The target is an EAL domain-containing protein from Enterobacteriaceae.

Target sequence: MNIQYWSVPITSLNGQLLGVEIQPQIEIHGCRVIAGDVLKRQLHHEQMSVIRRKEEWFRSNGLLCAVSTPILPTETADYIKHFGLHWLDDVGRRGTTAVELLHGDYEVVRLNRRFSDELIGSVMFPVLLQNIHRCCDKVIVQVQDTNHHQLLKGCGVWAVQGMYKPIRFEHCEKLL

Starting minibinder: MKLDAKVLKEAMELAQSNDDKKNMALLEKLIKELSASDDPEDKENAEDAKFVLSVVQVNAAKQ

Co-folded model of the target and the binder:
Amino acid sequence: MNIQYWSVPITSLNGQLLGVEIQPQIEIHGCRVIAGDVLKRQLHHEQMSVIRRKEEWFRSNGLLCAVSTPILPTETADYIKHFGLHWLDDVGRRGTTAVELLHGDYEVVRLNRRFSDELIGSVMFPVLLQNIHRCCDKVIVQVQDTNHHQLLKGCGVWAVQGMYKPIRFEHCEKLL
Amino acid sequence: MKLDAKVLKEAMELAQSNDDKKNMALLEKLIKELSASDDPEDKENAEDAKFVLSVVQVNAAKQ
Repeated sequence: MNIQYWSVPITSLNGQLLGVEIQPQIEIHGCRVIAGDVLKRQLHHEQMSVIRRKEEWFRSNGLLCAVSTPILPTETADYIKHFGLHWLDDVGRRGTTAVELLHGDYEVVRLNRRFSDELIGSVMFPVLLQNIHRCCDKVIVQVQDTNHHQLLKGCGVWAVQGMYKPIRFEHCEKLL
Repeated sequence: MKLDAKVLKEAMELAQSNDDKKNMALLEKLIKELSASDDPEDKENAEDAKFVLSVVQVNAAKQ
């Protein structure tokens, strides 16, 4: 099993790079697939070691570097406090609770992809975003294009992901 | 559920007012209408609306 680390850009609505999310990928029979949650948890310490090798570059450019794993312990927050993100992922996924969103001390929330895809086209999206902003200023929405960017700006979305192909983490400086 | 420009503008203005009672009333109306539908997509949208309502309700209870 060959594990490679990739940088997923996190950008403002104006296209400015705000940081990257590290993403492990595996090669199986000549195909690359994104590592699932179980493998990501097993790779936690390796991911932290990989991002630490570039800590000065991220810090000197004011860029964030995130390790996005479900049920990620507070240890990840300790390693990247200077880079910024303690976040709640998958907000709005079936089975998630609004109580954790509103009573947690999260710097960033990221909406579940299916949930945001459905809500962006509805009257509910502005109401949701305004209410999240009462407890968390930074919301990430995953998108494939810029079609909804005016709406996202109007609702105060902080950042987007998904429009740019990941690049190898070892080359992440080329994102600037 | 598709927005036209007028409906979107009104929804954004209502959201920005932070009027929890009006926002809850909107969401409750949407949930009632979507839940009464036989369309499976409307039932899924009703569940999403229930999540949004729960966010507004918790915020309202903090006051």

All structures and effects described here are computational predictions, judged at the binding interface rather than measured.

## Positions 18, 20 and 51

Is complex formation favoured or disfavoured by the binder substitutions p.Asn18Tyr, p.Asp20Glu and p.Phe51Arg? Strongly disfavoured, the prediction says.

The mutant has no reliable docked structure. In the parent sequence, the best design so far, loop residue Asn18 hydrogen-bonds to target Gln130, and Asp20 in helix 2 pairs with target Arg134. Phe51 in helix 3 nestles among the target's Val91, Gly92, Thr96, Thr97, Ala98 and Phe115, plausibly a poor home for a charge.

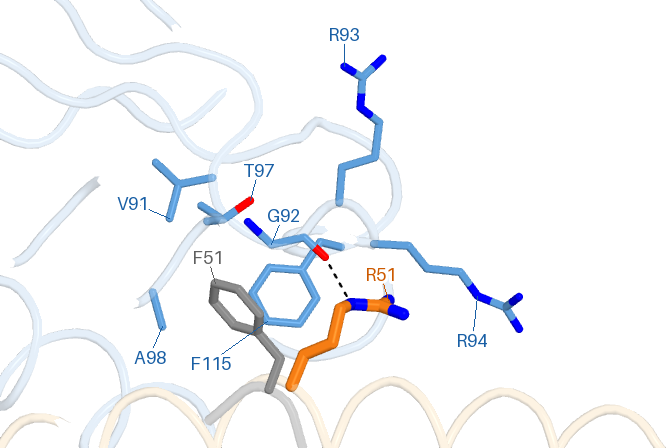
The p.Phe51Arg substitution, old side chain gray and new orange, with target residues including Val91, Arg94 and Phe115 in blue. Dashes in these pictures mark polar contacts in a single prediction; the text goes by what most predictions agree on, which may be fewer bonds.

## Positions 12, 23 and 55

Is the mutant with p.Met12Asp, p.Asn23Ala and p.Val55Ile better, worse or the same? Predicted binding is about the same, so the parent stays.

Position 12 in helix 1 lets go of target Pro126 and Gly154, and Ala23 only grazes target Val127. Ile55 trades target Leu102 for Leu101, while binder Met1 finds target Met124. Gains may offset losses.

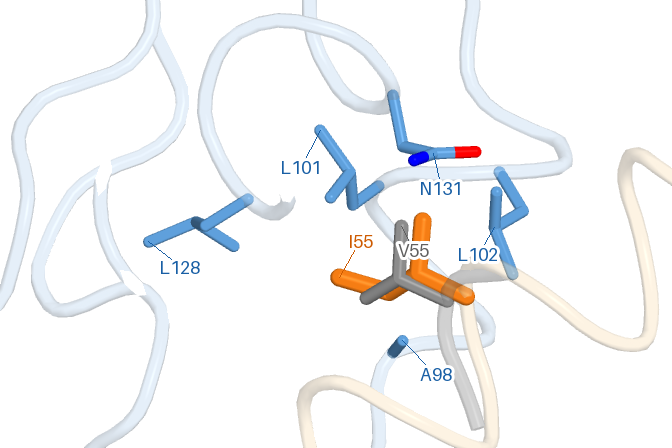
The p.Val55Ile substitution beside target Ala98, Leu101, Leu102 and Asn131.

## Positions 8, 23 and 54

Is binding lost with p.Leu8Gln, p.Asn23Gln and p.Ala54 in place of serine (p.Ser54Ala)? No, it is predicted to improve, and this mutant becomes the parent sequence.

Gln23 in helix 2 keeps its contact with target Val127 and adds a hydrogen bond to Asn131, probably thanks to its longer reach. Gln8 still meets target Leu151, and Ala54, like serine, just brushes target Ala98, though alanine generally suits a helix better. Any of these could contribute.

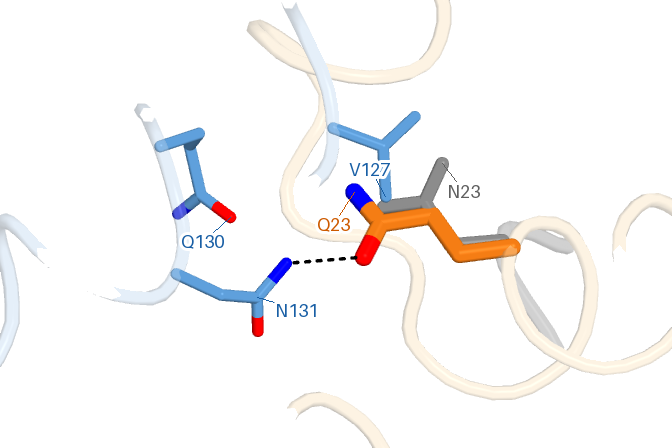
The p.Asn23Gln substitution with target Val127, Gln130 and Asn131.

## Positions 11 and 26

If p.Ala11Gly and p.Leu26Arg were the only differences, would binding remain the same? No, it is expected to increase, and both join the parent sequence.

Both positions previously rested against target Val123 and now only skim it. Elsewhere, binder Leu3 leaves target Ser122 for Ile120 and His148, and binder Val7 picks up Ser122. Removing the methyl group at 11 may let helix 1 settle differently, though its effect cannot be separated from that of Arg26.

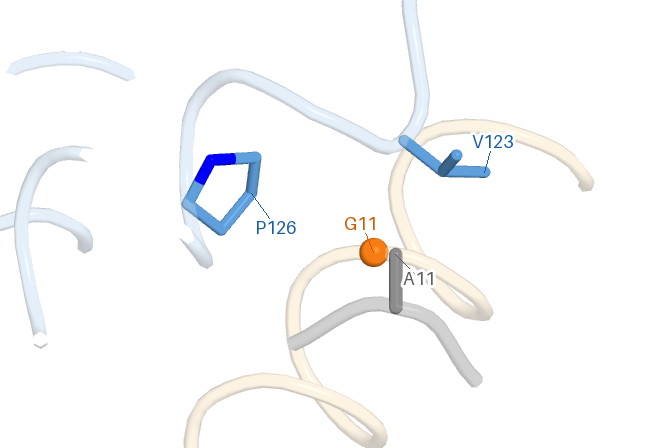
The p.Ala11Gly substitution next to target Val123 and Pro126.

## Positions 10, 18 and 48

Would a mutant carrying p.Glu10Pro, p.Asn18Gln and p.Asp48Ala bind better or worse? Worse than the parent sequence, by prediction.

Asp48 in helix 3 forms salt bridges with target Arg94 and Arg114, which alanine cannot replace. Gln18 touches target Gln130 without the old hydrogen bond. Pro10 loses target Val123 and may also distort helix 1.

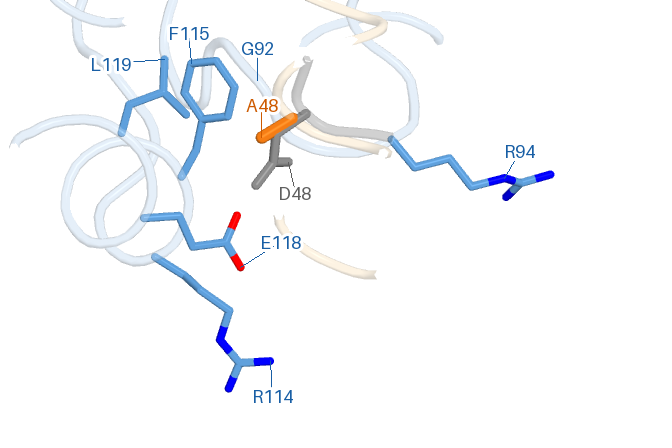
The p.Asp48Ala substitution among target Arg94, Arg114, Phe115 and Leu119.

## Positions 5, 11 and 26

Do p.Ala5Pro, p.Gly11Ala and p.Arg26Leu reduce binding? Yes, in the model they do, so the parent stands.

This mutant undoes the last accepted changes and adds a proline at a position with no stable target contact. Ala11 leans on target Val123 again, while the binder's Leu3 loses target Ile120 and its Val7 loses target Ser122. That fits the idea that glycine helps seat helix 1, although proline may carry its own cost.

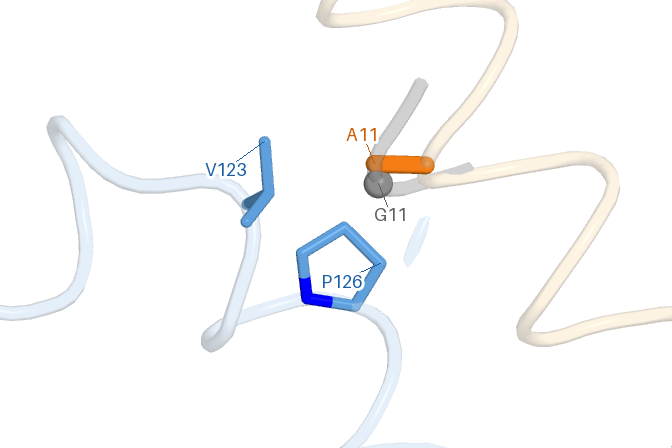
The p.Gly11Ala substitution beside target Val123 and Pro126.

## Positions 1, 3 and 51

Is complex formation favoured or disfavoured by p.Met1Lys, p.Leu3Phe and p.Phe51Tyr? Neither: it is predicted to be about unchanged, and none is kept.

At the N-terminus, Lys1 gains a salt bridge to target Glu118, and Phe3 holds His148 and Leu151 but not Ile120. Tyr51 preserves most of the phenylalanine's contacts, suggesting that another aromatic ring fits. Binder Asp48 loses its bridge to target Arg94, perhaps cancelling the gain.

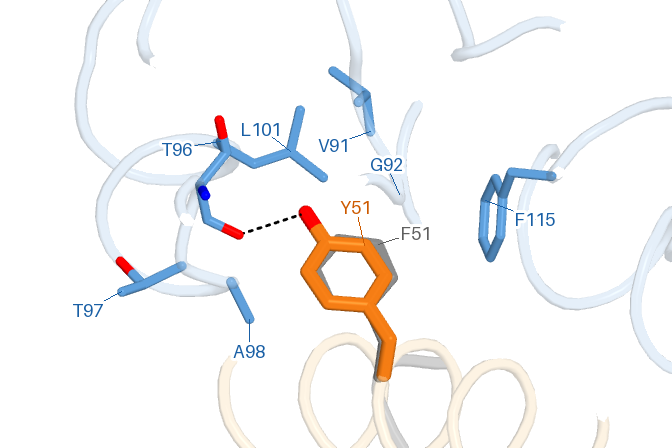
The p.Phe51Tyr substitution with target Val91, Gly92, Thr97 and Phe115.

## Positions 48, 54 and 58

Is the mutant with p.Asp48Tyr, p.Ala54Thr and p.Val58Ile better, worse or the same? Far worse in the prediction, with no dependable binding arrangement.

All the changes lie in helix 3. Tyrosine removes the charge facing target Arg94 and Arg114, threonine adds a branched side chain near target Ala98, and isoleucine enlarges the residue against target Leu102. Without a trustworthy structure, the cause remains open.

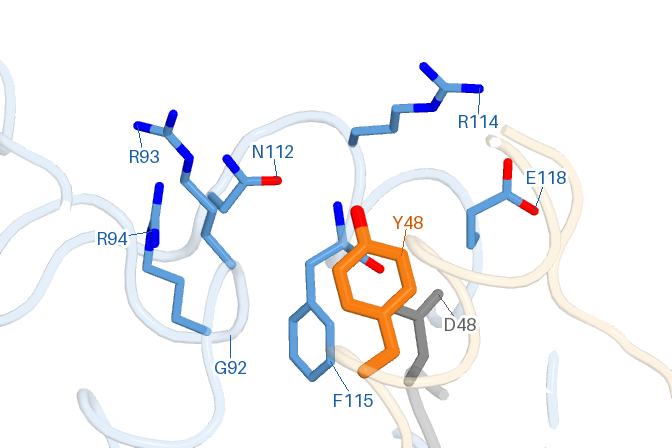
The p.Asp48Tyr substitution near target Arg94, Arg114, Phe115 and Glu118.

## Positions 10, 15 and 41

Is binding lost with p.Glu10Arg, p.Ala15Leu and p.Glu41Thr? Yes, predicted binding declines sharply.

Ala15 in helix 1 fits against target Pro126 and Val127, whereas leucine keeps only Val127. Arg10 leaves target Val123, and binder Leu3 and Val7 lose contacts too, as though added bulk displaces the helix. Thr41 removes a negative charge near target Glu118, but binder Glu44 and Asp48 now approach that acid instead.

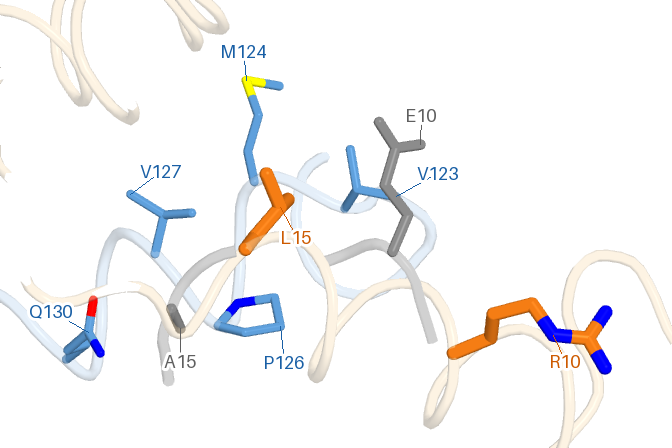
The p.Ala15Leu and p.Glu10Arg substitutions with target Val123, Pro126 and Val127.

## Positions 7, 51 and 56

With p.Val7Thr, p.Phe51Leu and p.Val56Gln as the only differences, would binding remain the same? No, a large decrease is predicted.

Leu51 retains target Thr96, Thr97 and Phe115 but misses Val91 and Gly92, so being hydrophobic may not be enough here. Gln56 moves against target Asn131, and binder Gln23 loses its hydrogen bond to that residue, possibly through crowding. Thr7 keeps valine's contacts with target Ser122 and Val123.

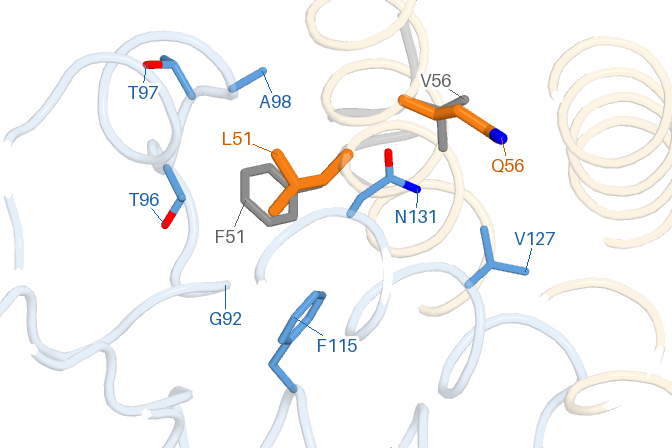
The p.Phe51Leu and p.Val56Gln substitutions with target Thr97, Phe115, Val127 and Asn131.

## Positions 45, 48 and 54

Would p.Asn45Asp, p.Asp48Lys and p.Ala54Ser make the design bind better or worse? Worse than the parent sequence, according to the model.

Lys48 forms a salt bridge with target Glu118 but gives up Arg94 and Arg114, apparently a poor exchange. Asp45 sets a negative charge beside that same glutamate, where asparagine was neutral. Ser54 remains at the fringe of target Ala98.

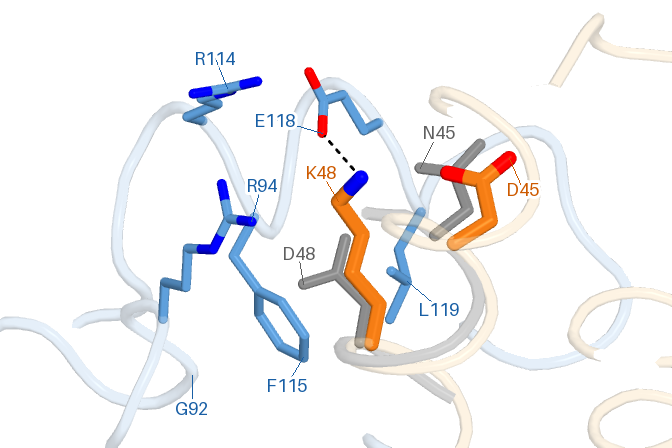
The p.Asp48Lys and p.Asn45Asp substitutions among target Arg94, Arg114 and Glu118.

## Positions 10, 15 and 51

Do p.Glu10Leu, p.Ala15Trp and p.Phe51Gln reduce binding? Yes, the computed drop is large.

Of the ring's former partners, polar Gln51 keeps only target Phe115. Trp15 reaches target Gln130, hydrogen-bonding to it through the backbone, but loses Val127, and Leu10 leaves target Val123. Both the vacated aromatic site and the bulk on helix 1 are plausible causes.

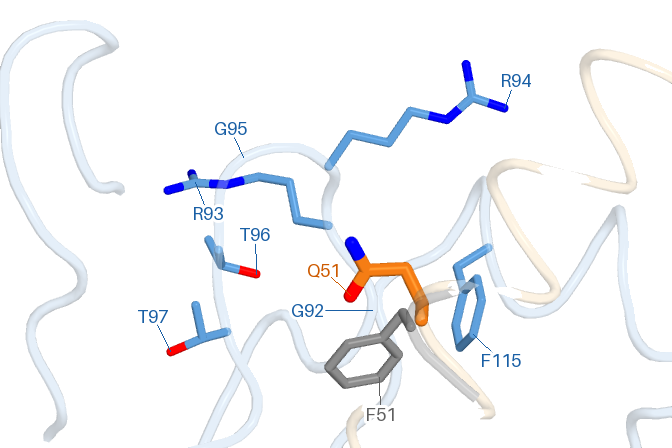
The p.Phe51Gln substitution with target Gly92, Thr96, Thr97 and Phe115.

## Positions 7 and 48

Is complex formation favoured or disfavoured by p.Val7Ser and p.Asp48Tyr? Neither: the prediction is about level, and the parent is retained.

Ser7 keeps target Ser122 but loses Val123. Tyr48 forfeits the arginine salt bridges and lies against target Phe115, Glu118 and Leu119, where its broad ring may compensate. Aspartate is therefore not indispensable, and the earlier failure with tyrosine probably involved Thr54 or Ile58.

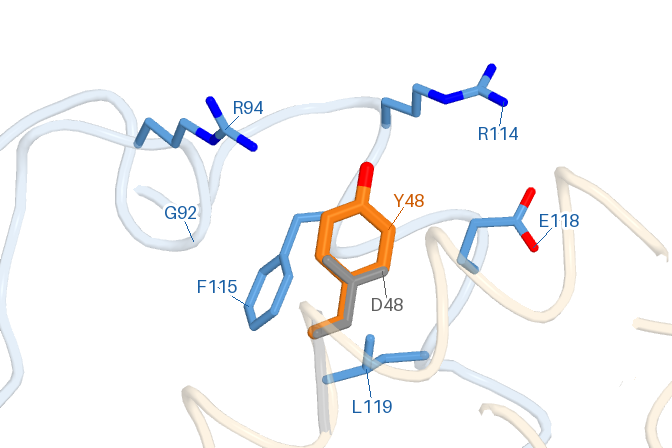
The p.Asp48Tyr substitution beside target Phe115, Glu118 and Leu119.

## Positions 11, 23 and 48

Is the mutant with p.Gly11Tyr, p.Gln23Asn and p.Asp48Gln better, worse or the same? Its predicted binding is far worse.

Tyr11 presses against target Val123, while binder Leu3 and Val7 lose contacts. The shorter Asn23 drops the hydrogen bond to target Asn131. Gln48 hydrogen-bonds to target Glu118 but has no charge for the arginines. The damage may well be shared.

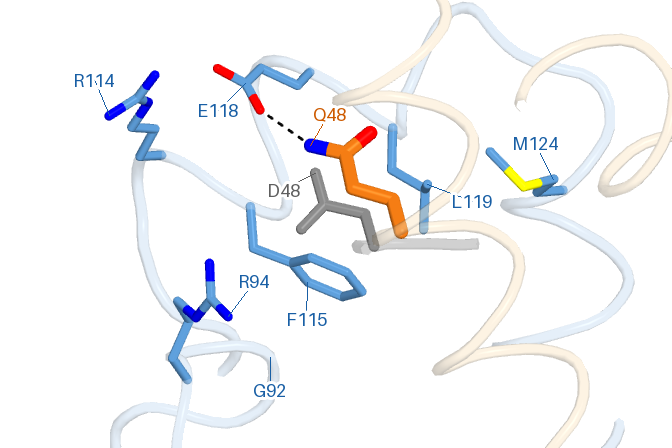
The p.Asp48Gln substitution with target Arg94, Arg114, Phe115 and Glu118.

## Positions 3, 11 and 47

Is binding lost with p.Leu3Trp, p.Gly11Ile and p.Glu47Tyr? Yes, modelled binding falls steeply, and the binder shifts on the target.

Trp3 abandons target Ile120, His148 and Leu151 for Val123, and Ile11 meets target Met124 and Val127. These larger residues probably cannot fit the original arrangement. In helix 3, Tyr47 stays against target Arg94 and adds a hydrogen bond to the Gly95 backbone, which does not rescue the mutant.

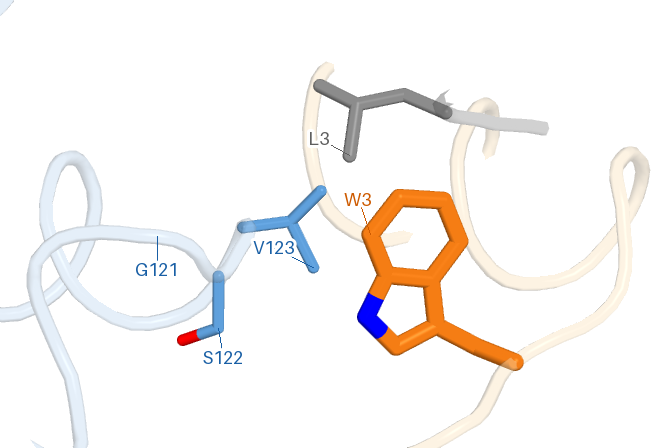
The p.Leu3Trp substitution near target Gly121, Ser122 and Val123, with the old binder laid onto the new pose.

## Positions 10, 47 and 51

If only p.Glu10Tyr, p.Glu47Pro and p.Phe51Tyr differed, would binding remain the same? No, it is expected to decrease.

Tyr10 still contacts target Val123, and Tyr51 gains a hydrogen bond to the target's Thr96 backbone. Pro47 stays beside target Arg94, but binder Glu44 and Asp48 lose their salt bridges to it. Proline may disturb helix 3, though the other Tyr51 mutant also lost the Asp48 bridge.

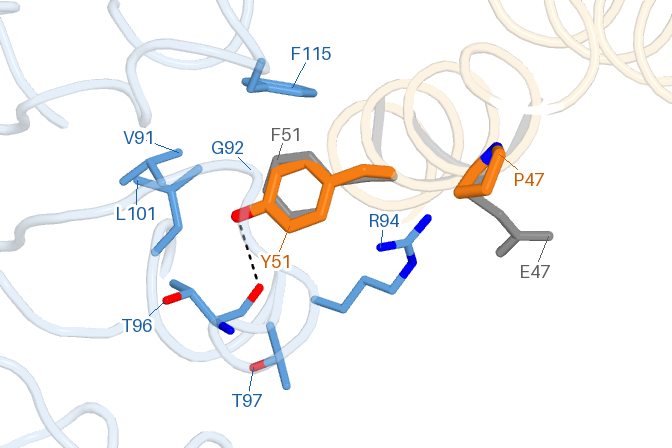
The p.Phe51Tyr and p.Glu47Pro substitutions with target Arg94, Thr96 and Phe115.

## What this target wants

The best design carries p.Leu8Gln, p.Ala11Gly, p.Asn23Gln, p.Leu26Arg and p.Ser54Ala, and is predicted to bind far better than the starting minibinder.

Final sequence: MKLDAKVQKEGMELAQSNDDKKQMARLEKLIKELSASDDPEDKENAEDAKFVLAVVQVNAAKQ

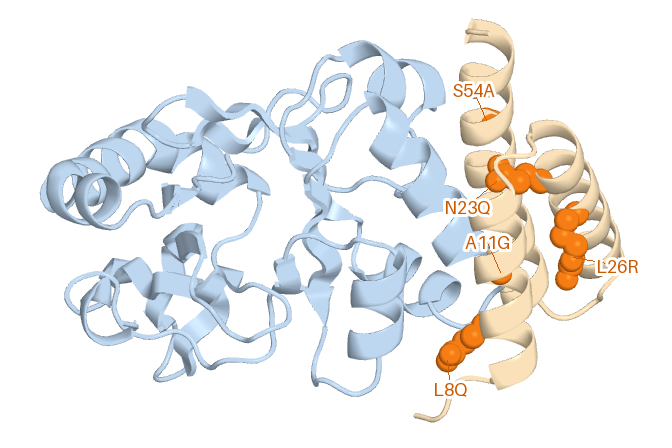
The final complex, with the target pale blue, the binder pale orange and side chains that differ from the start as orange spheres.

Because substitutions came in groups, preferences at single positions are inferences. In helix 3, the predictions favour an aromatic ring at 51, by target Val91 and Phe115, and acids at 44 and 48 facing the target's arginines, although tyrosine at 48 can be tolerated. Binder Val52, Val55 and Val58 cover the hydrophobic surface formed by target Met124, Leu128 and Leu102, and binder Asn59 hydrogen-bonds to target Asn131.

Along target Val123, Pro126 and Val127, the predictions favour small residues, Gly11 and Ala15, with binder Leu3 reaching target Ile120 and His148. Binder Asn18, Asp20 and Gln23 supply polar partners for target Gln130, Arg134 and Asn131. They argue against bulk at 11 or 15, non-aromatic residues at 51, prolines within the helices and extra negative charge beside target Glu118.